The starting design was an 81-residue helical minibinder that laid its second and third helices against a largely nonpolar patch on the target, a DUF7793 domain-containing protein from Alphaproteobacteria.

Target sequence: MKQAVVGDVTLVEEEPGIVTIDYGTAIATAELVQDVVERSQEEWGEERIAVLVKAKSATDLAKIGAVLSKHDLASFTIASAILTPGKLTQLIGNLFMQFQNSPFPQRQFVEVEEARAWLRDQVTNDQSESRVAN

Starting design: SEEQERLIARLKREAAREAKQQSGKLKNMSEEEAEEFLYDKYEDFVEVAYEETGGDEEIAEEVAREVMLEYLYSLLKLLEQ

Co-folded model of the target and the binder:
């Protein structure tokens, strides 16, 4: 399966149609997120993928949200799941996503297997819609 | 407008300060209590924006949304530390 690297960020298709983006210890700035998204488009832009995001730190979340909400990014992104350290952070993050008005489903999870299960459902639903739409 | 932009900037600074003051209290709440507190906080931002914008409901909600995003962002940063 495909993989890529942007600085210290790894992008690995660990399951068909699901790409894990692991920022490691890097700070997810809007500029780094844009670079990662552009690389994702280069590698998977002719496909439809769901993403699992692992990031320990981020800055300028409003600007990051704007980058993620660009119409071109929605053309190949089915859904995004972001891992979060705890339930309070999950609650606050999900409210943040709600106010961002993202053009594709985004959710935060504490448990990685819950995130993966949700992403598999998103991929399955998208494949059904793609068969109908051609 | 420049006046609206200055209002938004001021309200965002106040929201960030409130997030710092309130983050400890939020950590001690149950999920249900925290959720209710945060929805109440948004309603407060709308009310303040409504008064500050001279009663324009549509503009007030737009202002409150931006202020709420700053508040939530500030909480997320504080919780990461």
């Amino acid at each position: 399966m495909k993989q890529a690297v942007v600085g210290d960020v790894t992008l690995v298709e660990e399951e068909p149609g699901i790409v894990t983006i692991d920022y490691g210890t890097a700070i997810a700035t809007a500029e780094l997120v844009q670079d990662v998204v552009e690389r994702s488009q280069e590698e998977w832009g002719e496909e439809r993928i769901a993403v699992l995001v692992k990031a320990k730190s981020a800055t300028d979340l409003a600007k990051i949200g704007a980058v993620l909400s660009k119409h071109d990014l929605a053309s190949f992104t089915i859904a995004s799941a972001i891992l979060t350290p705890g339930k309070l952070t999950q609650l606050i993050g999900n409210l943040f996503m709600q106010f961002q008005n993202s053009p594709f489903p985004q959710r935060q999870f504490v448990e990685v297997e819950e995130a993966r299960a949700w992403l598999r459902d998103q991929v399955t639903n998208d494949q059904s819609e793609s068969r109908v739409a051609n | 407008s420049e006046e609206q932009e200055r209002l938004i900037a001021r309200l965002k600074r106040e929201a960030a300060r409130e997030a710092k003051q309130q983050s400890g209290k939020l950590k001690n709440m149950s999920e249900e209590e925290a959720e209710e507190f945060l929805y109440d906080k948004y309603e407060d931002f709308v009310e303040v924006a409504y008064e500050e914008t001279g009663g324009d409901e549509e503009i007030a909600e737009e202002v409150a949304r931006e202020v709420m995003l700053e508040y939530l962002y500030s909480l997320l940063k504080l919780l990461e530390q």

From binder helix 2, Glu31, Glu35, Leu38, Tyr39 and Tyr42 followed a ridge formed by the target's Lys87, Leu91, Leu95 and Phe99. From helix 3, Met68, Leu69, Leu72, Leu75, Leu76 and Leu79 covered the neighbouring surface, including target Phe99, Phe96, Ile92 and Leu88. Binder Arg65 hydrogen-bonded to the backbone of target Phe99, while binder Tyr73 reached target Asp60 and Leu61. All structures and effects on binding here are a prediction model's presumably reasonable guesses, not measurements.

Each round began from the best design so far, called the parent. Round 1 made the change Ala16Val in helix 1, which was predicted to be harmless but no improvement. Neither side chain made steady contact with the target, so the extra bulk presumably had nothing to act on. The parent stayed.

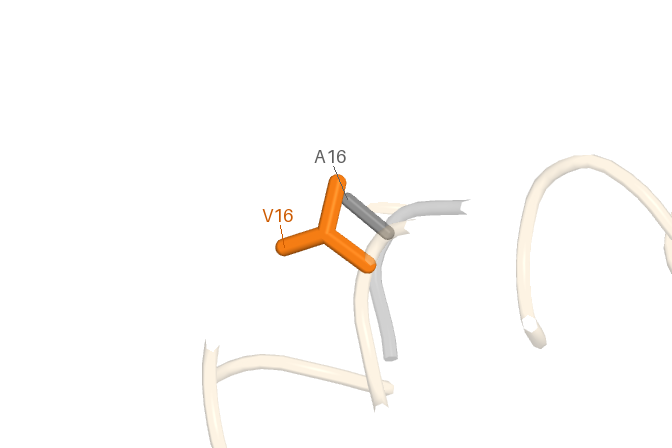
Ala16Val, with no target residue near enough to draw; close-ups show the old side chain in gray, the new in orange and target residues in blue. Throughout, dashed lines are the polar contacts of just the one model drawn; the text follows the consensus of the predictions, so the two can differ.

Round 2 combined Ala34Val in helix 2 with Leu79Lys in helix 3, giving a poorer predicted binder. Valine rested on target Leu88 and Leu91, which alanine had only grazed, but binder Leu38 lost its contact with Leu91. Residue 79 shifted from target Leu88 to Thr89. Replacing a nonpolar contact with a charged side chain may have been costly, though the changes were not separated.

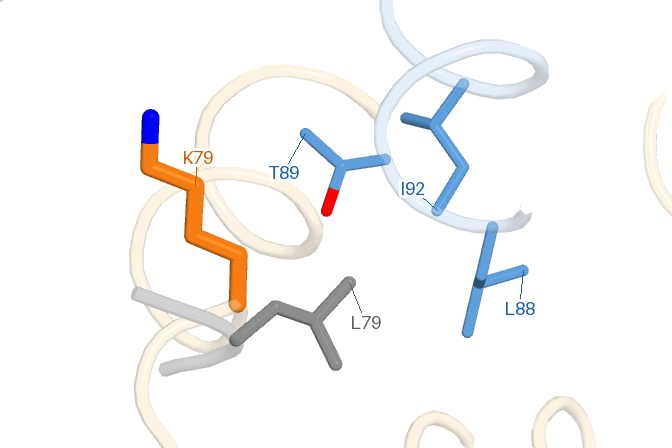
Leu79Lys beside target Leu88, Thr89 and Ile92.

In round 3, Ala34Ile and Glu80Tyr left predicted binding about the same, and neither was kept. Ile34 met target Leu88, and Tyr80, at the end of helix 3, found target Pro85 and Thr89. Binder Glu31 gained target Leu91, but binder Leu38 and Tyr39 lost target Leu91 and Leu95, respectively. The gains and losses may have cancelled.

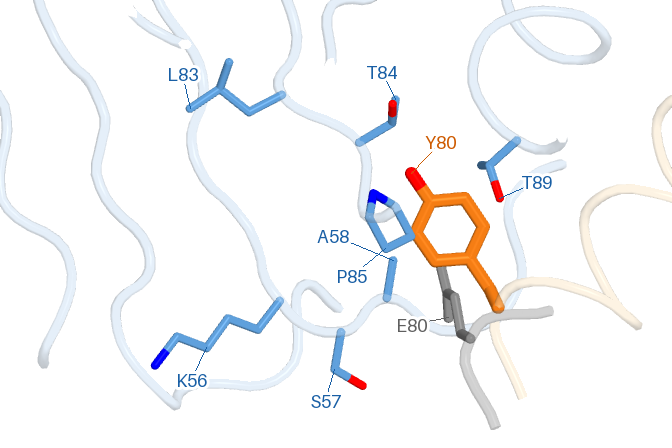
Glu80Tyr among target residues including Ala58, Pro85 and Thr89.

Round 4 tried Ala34Ile alone, again with a neutral prediction that left the parent in place. Isoleucine reached target Leu88 and Leu91, while binder Glu31 came away from target Lys87 and binder Leu38 from target Leu91. Larger residues at position 34 seemed to redistribute the packing without improving it.

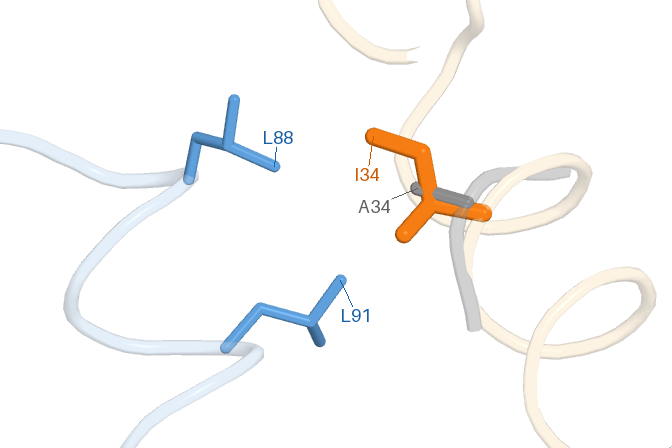
Ala34Ile next to target Leu88 and Leu91.

Arg65Leu, in round 5, was predicted to be harmful. Leucine still lay against target Phe99, but its side chain could not donate a hydrogen bond to that residue's backbone. This suggested that arginine supplied a polar anchor for helix 3 that nonpolar contact alone did not replace.

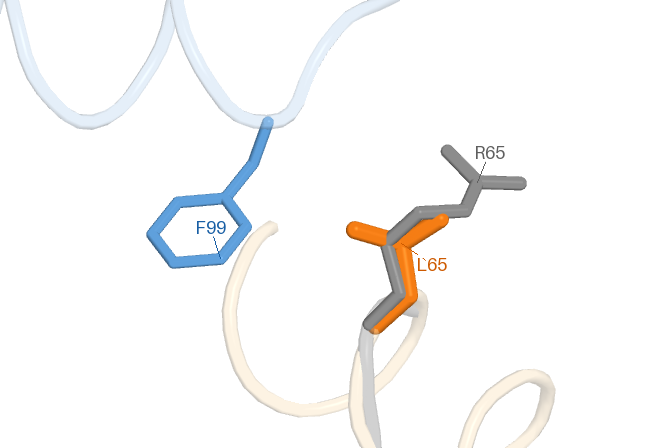
Arg65Leu at target Phe99, with the old binder laid onto the new pose.

Round 6 introduced Leu38Met, which was expected to bind about as well as the parent and was not adopted. The flexible methionine kept target Leu91 and Leu95 and also reached Ile92. Either nonpolar side chain apparently filled this space adequately.

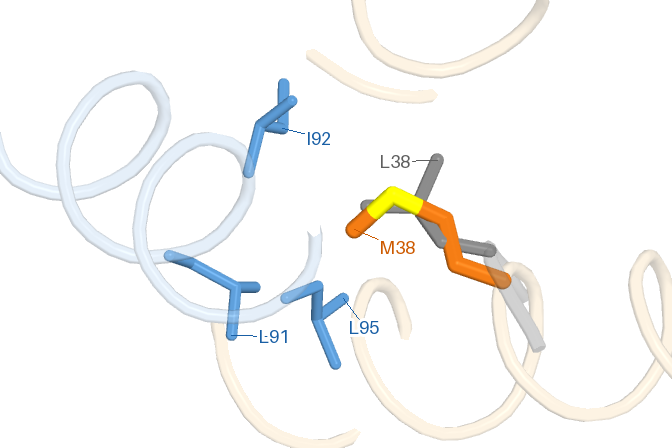
Leu38Met facing target Leu91, Ile92 and Leu95.

Round 7 made the change Glu31Leu in helix 2 and produced a better predicted binder, which became the parent. Glutamate had rested on target Lys87; leucine kept that contact and added target Leu88. An acid can look like the natural partner for lysine, but much of a lysine side chain is hydrocarbon. Together with Leu88, it probably offered a surface better suited to leucine.

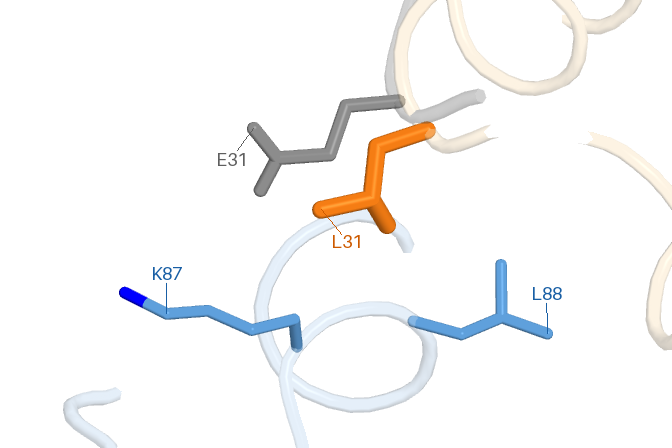
Glu31Leu alongside target Lys87 and Leu88.

With Leu31Lys and Tyr42Val, the design of round 8 was expected to be a much weaker binder. In the parent, Leu31 touched target Lys87 and Leu88, and Tyr42 touched target Phe99. The variant could not be placed reliably on the target. Charge repulsion near Lys87 and loss of a ring beside Phe99 were both plausible causes, but this round could not distinguish them.

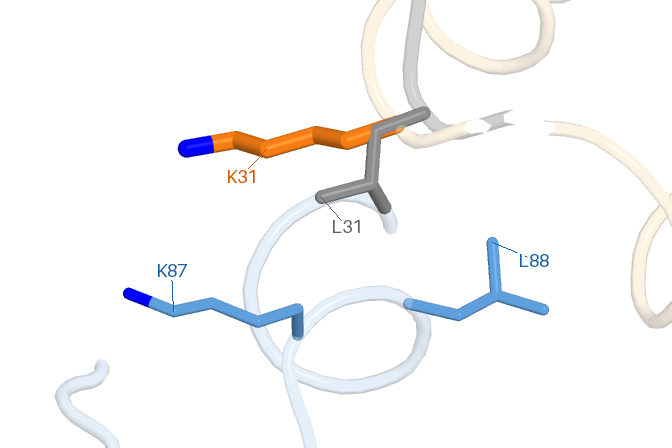
Leu31Lys shown with target Lys87 and Leu88.

Round 9 tested Leu69Phe in helix 3, a change predicted to be very harmful. Leucine had fitted against target Phe96, Phe99 and Gln100, whereas phenylalanine yielded no trustworthy binding arrangement. Aromatic neighbours do not guarantee room for another ring, and this one may have been too large or too rigid.

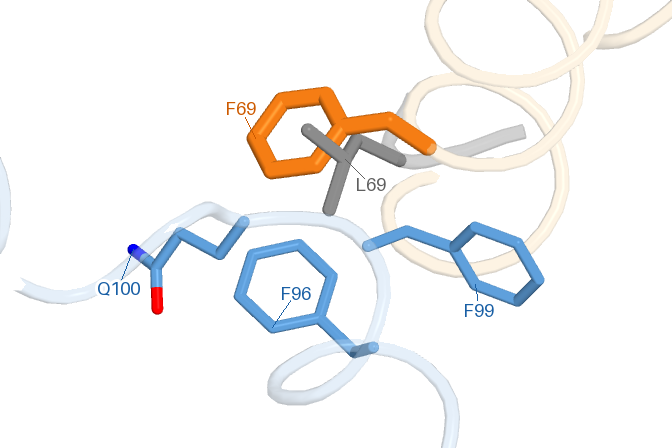
Leu69Phe near target Phe96, Phe99 and Gln100.

At the same position, Leu69Asn gave a poorer predicted binder in round 10. Asparagine kept target Phe96 and formed a hydrogen bond to the backbone of target Phe99, but gave up leucine's packing against Phe99 and Gln100. The new bond apparently did not repay the cost of putting a polar amide in a greasy site.

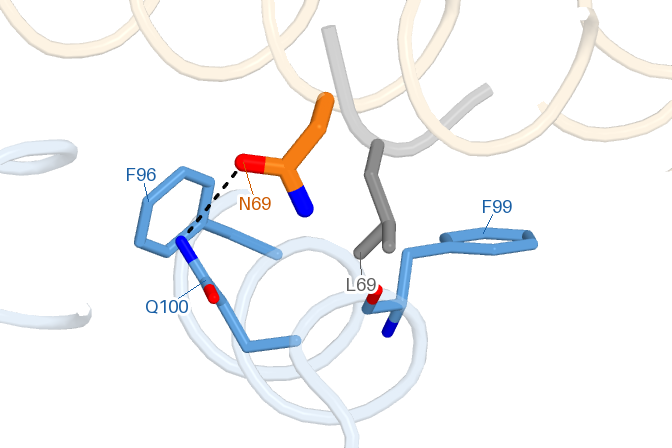
Leu69Asn with target Phe96, Phe99 and Gln100.

Round 11 paired Arg65Tyr with Leu72Ala, and the result was a far poorer predicted binder. Arg65 had bonded to the backbone of target Phe99, and Leu72 had sat centrally among target Ile92, Leu95, Phe96 and Phe99. No dependable pose emerged for the variant. It probably lacked both an anchor and a central piece of packing, although neither change was tested alone.

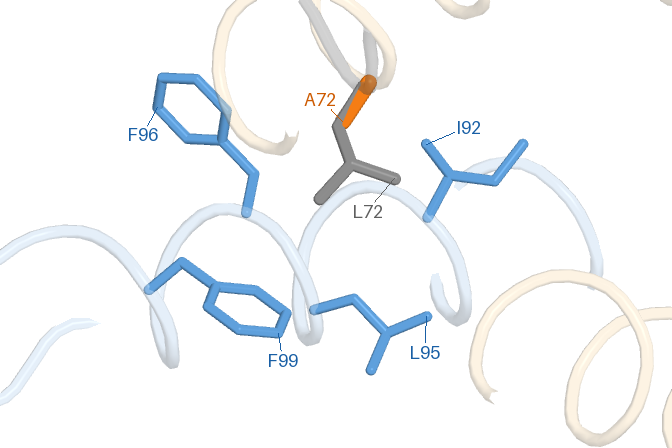
Leu72Ala among target Ile92, Leu95, Phe96 and Phe99, with the variant laid onto the earlier design's pose.

In round 12, Leu76Tyr in helix 3 was predicted to be helpful and was carried forward. The parent's leucine touched target Ile92, Gly93 and Phe96. Tyrosine lay against target Thr89, Ile92, Gly93 and Gln108, and hydrogen-bonded to Thr84 and Gln108. Binder Tyr39 also gained a hydrogen bond to target Gln98. Tyrosine likely suited position 76 because its ring could cover the flat surface at a glycine while its hydroxyl reached polar partners beyond.

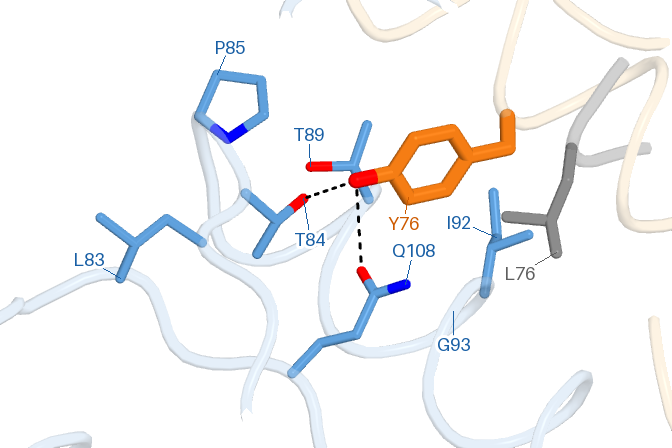
Leu76Tyr amid target residues including Thr84, Thr89, Ile92, Gly93 and Gln108.

Round 13 applied Tyr42Val alone to this new parent, and the variant was expected to be a weaker binder. Valine still touched target Phe99, but the bond from binder Tyr39 to target Gln98 disappeared. A short, branched side chain probably covered Phe99 less well than a ring, and valine is also less comfortable in a helix.

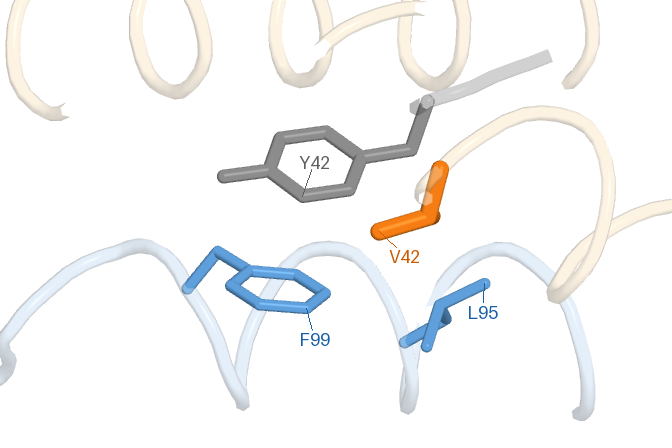
Tyr42Val beside target Leu95 and Phe99.

Round 14 brought together Glu43Asp in helix 2 and Tyr73Gly in helix 3. The design was expected to be a stronger binder, and both changes entered the parent. Residue 43 had no steady target contact in either form. Tyr73 had leaned on target Leu61 and Phe96, which glycine scarcely reached. Meanwhile, binder Glu80 settled against target Ser57 and hydrogen-bonded to the backbone of target Ala58, and binder Tyr39 lost its bond to target Gln98. Removing the ring may have let helix 3 approach the target loop, but neither change could be credited alone.

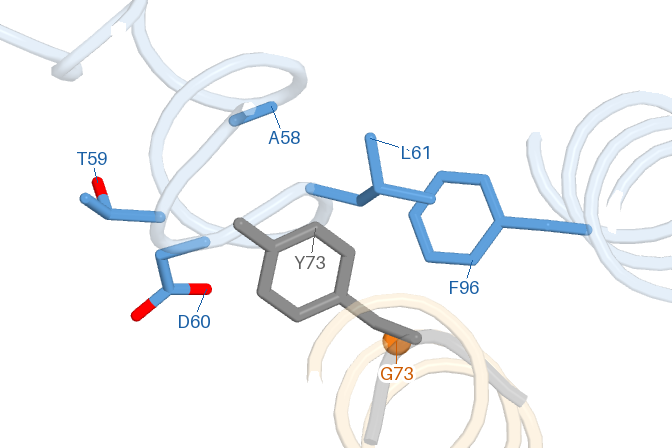
Tyr73Gly opposite target Ala58, Thr59, Asp60, Leu61 and Phe96.

Glu80Leu, in round 15, was predicted to be harmless, with no gain to carry forward. Leucine gave up glutamate's contacts with target Ser57 and Ala58 and rested on target Pro85 instead. A hydrogen bond at the rim competes with water, which may explain why a nonpolar contact served about as well.

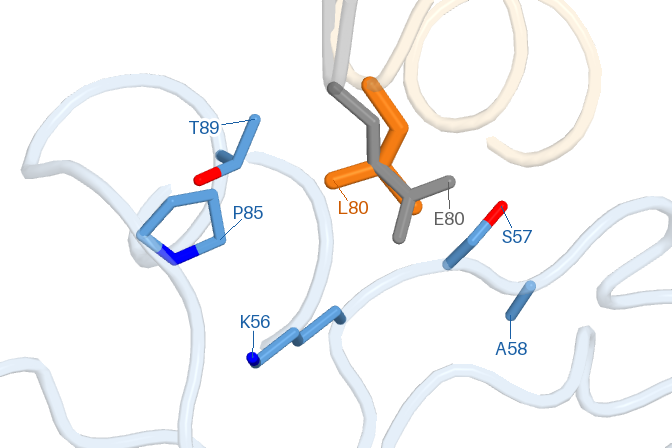
Glu80Leu near target Lys56, Ser57, Ala58, Pro85 and Thr89.

Round 16 combined Arg65Glu and Tyr76Phe, giving a much poorer predicted binder. Glu65 had no steady contact where arginine had held target Phe99. Phe76 only brushed target Leu95, having left tyrosine's site and its bonds to target Thr84 and Gln108. Losing hydrogen bonds at two separate points on helix 3 probably let the binder shift, though each change's share was unknown.

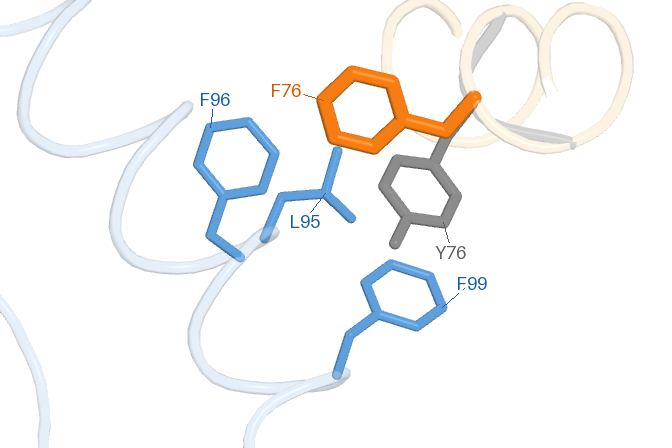
Tyr76Phe with target Leu95, Phe96 and Phe99, the old binder laid onto the new pose.

In round 17, Leu31Glu and Tyr76Leu restored two starting residues and were together predicted to be very harmful. Glu31 kept target Lys87 but lost Leu88. Leu76 retained much of tyrosine's packing but could not bond to target Thr84 or Gln108. The hydrogen bond between binder Tyr39 and target Gln98 returned, evidently without making up the difference.

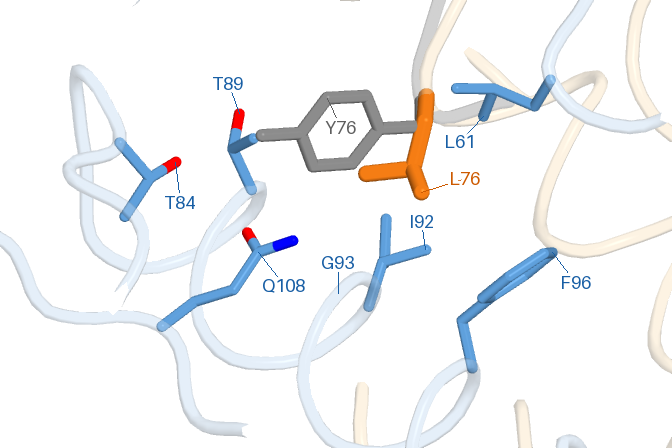
Tyr76Leu among target residues including Thr84, Ile92 and Gln108.

Round 18 made the change Tyr76Leu alone, and this design was expected to be a weaker binder than the parent. Leucine again touched target Leu61, Thr89, Ile92, Gly93 and Phe96, so the missing links to Thr84 and Gln108 were the likely cost. The drop was smaller than in round 17, supporting a separate contribution from binder Leu31.

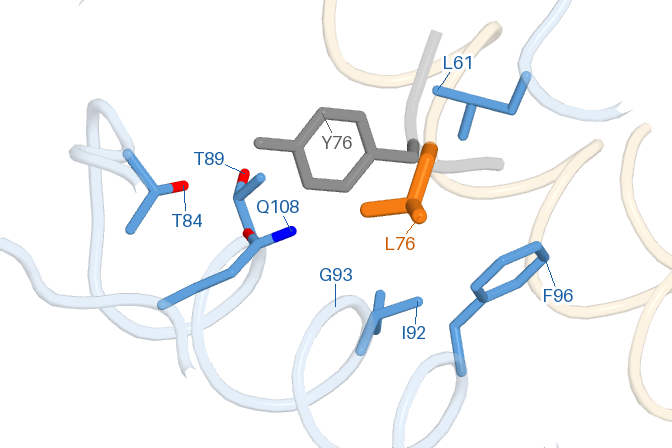
Tyr76Leu with target Leu61, Thr84, Thr89, Ile92, Gly93, Phe96 and Gln108.

Round 19 tried Leu69Ile, which left predicted binding essentially unchanged, so the parent stayed. Isoleucine met target Phe96, Phe99 and Gln100 just as leucine had. Set beside the phenylalanine and asparagine variants, this suggested that size and nonpolar character mattered more here than the exact branching.

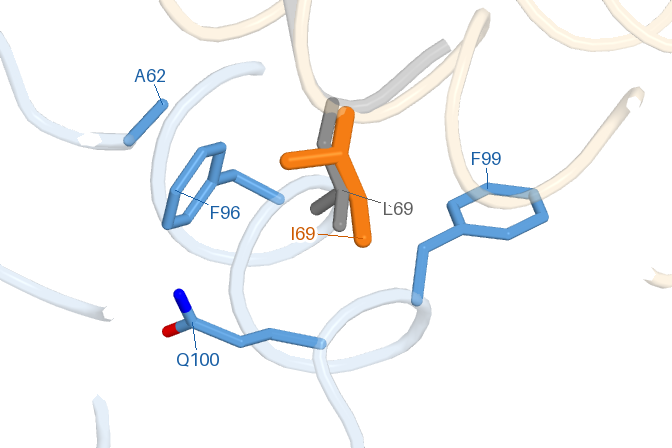
Leu69Ile beside target Ala62, Phe96, Phe99 and Gln100.

The best design overall came from round 14 and carried Glu31Leu, Glu43Asp, Tyr73Gly and Leu76Tyr. It was a far better predicted binder than the starting design, with a confidently modelled interface in which binder Lys77 also touched target Thr59.

Final design: SEEQERLIARLKREAAREAKQQSGKLKNMSLEEAEEFLYDKYDDFVEVAYEETGGDEEIAEEVAREVMLEYLGSLYKLLEQ

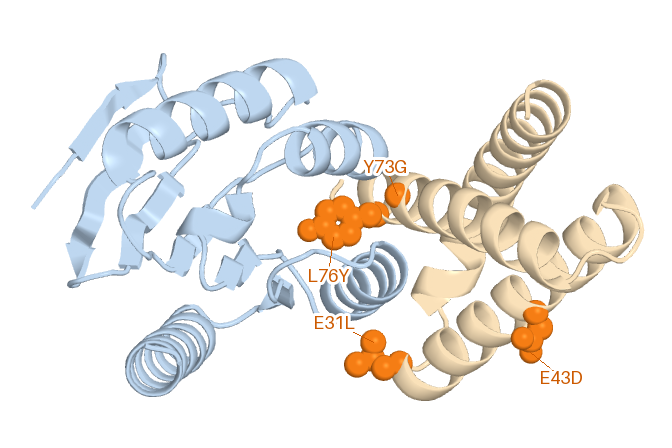
The whole final complex, with the target pale blue, the binder pale orange and side chains that differ from the start as orange spheres.

For this target, the predictions favored nonpolar coverage of the helical surface from Leu88 to Phe99, with hydrogen bonds at either end. At the centre, that meant keeping binder Leu72 and medium-sized nonpolar residues around it: leucine or isoleucine at 69, and leucine or methionine at 38. On helix 2, they favored leucine at 31 against target Lys87 and Leu88, and tyrosine at 42 against target Phe99. The preferred anchors were binder Arg65, bonded to the backbone of target Phe99, and binder Tyr76, bonded to target Thr84 and Gln108. Glycine at binder position 73 was also favored, though it was seen only together with aspartate at 43.

Extra bulk at binder position 34 and other contacts from position 80 brought no predicted gain. The changes to avoid were those that removed either anchor, put phenylalanine or asparagine at 69, returned a charge to 31, or shrank Tyr42 to valine.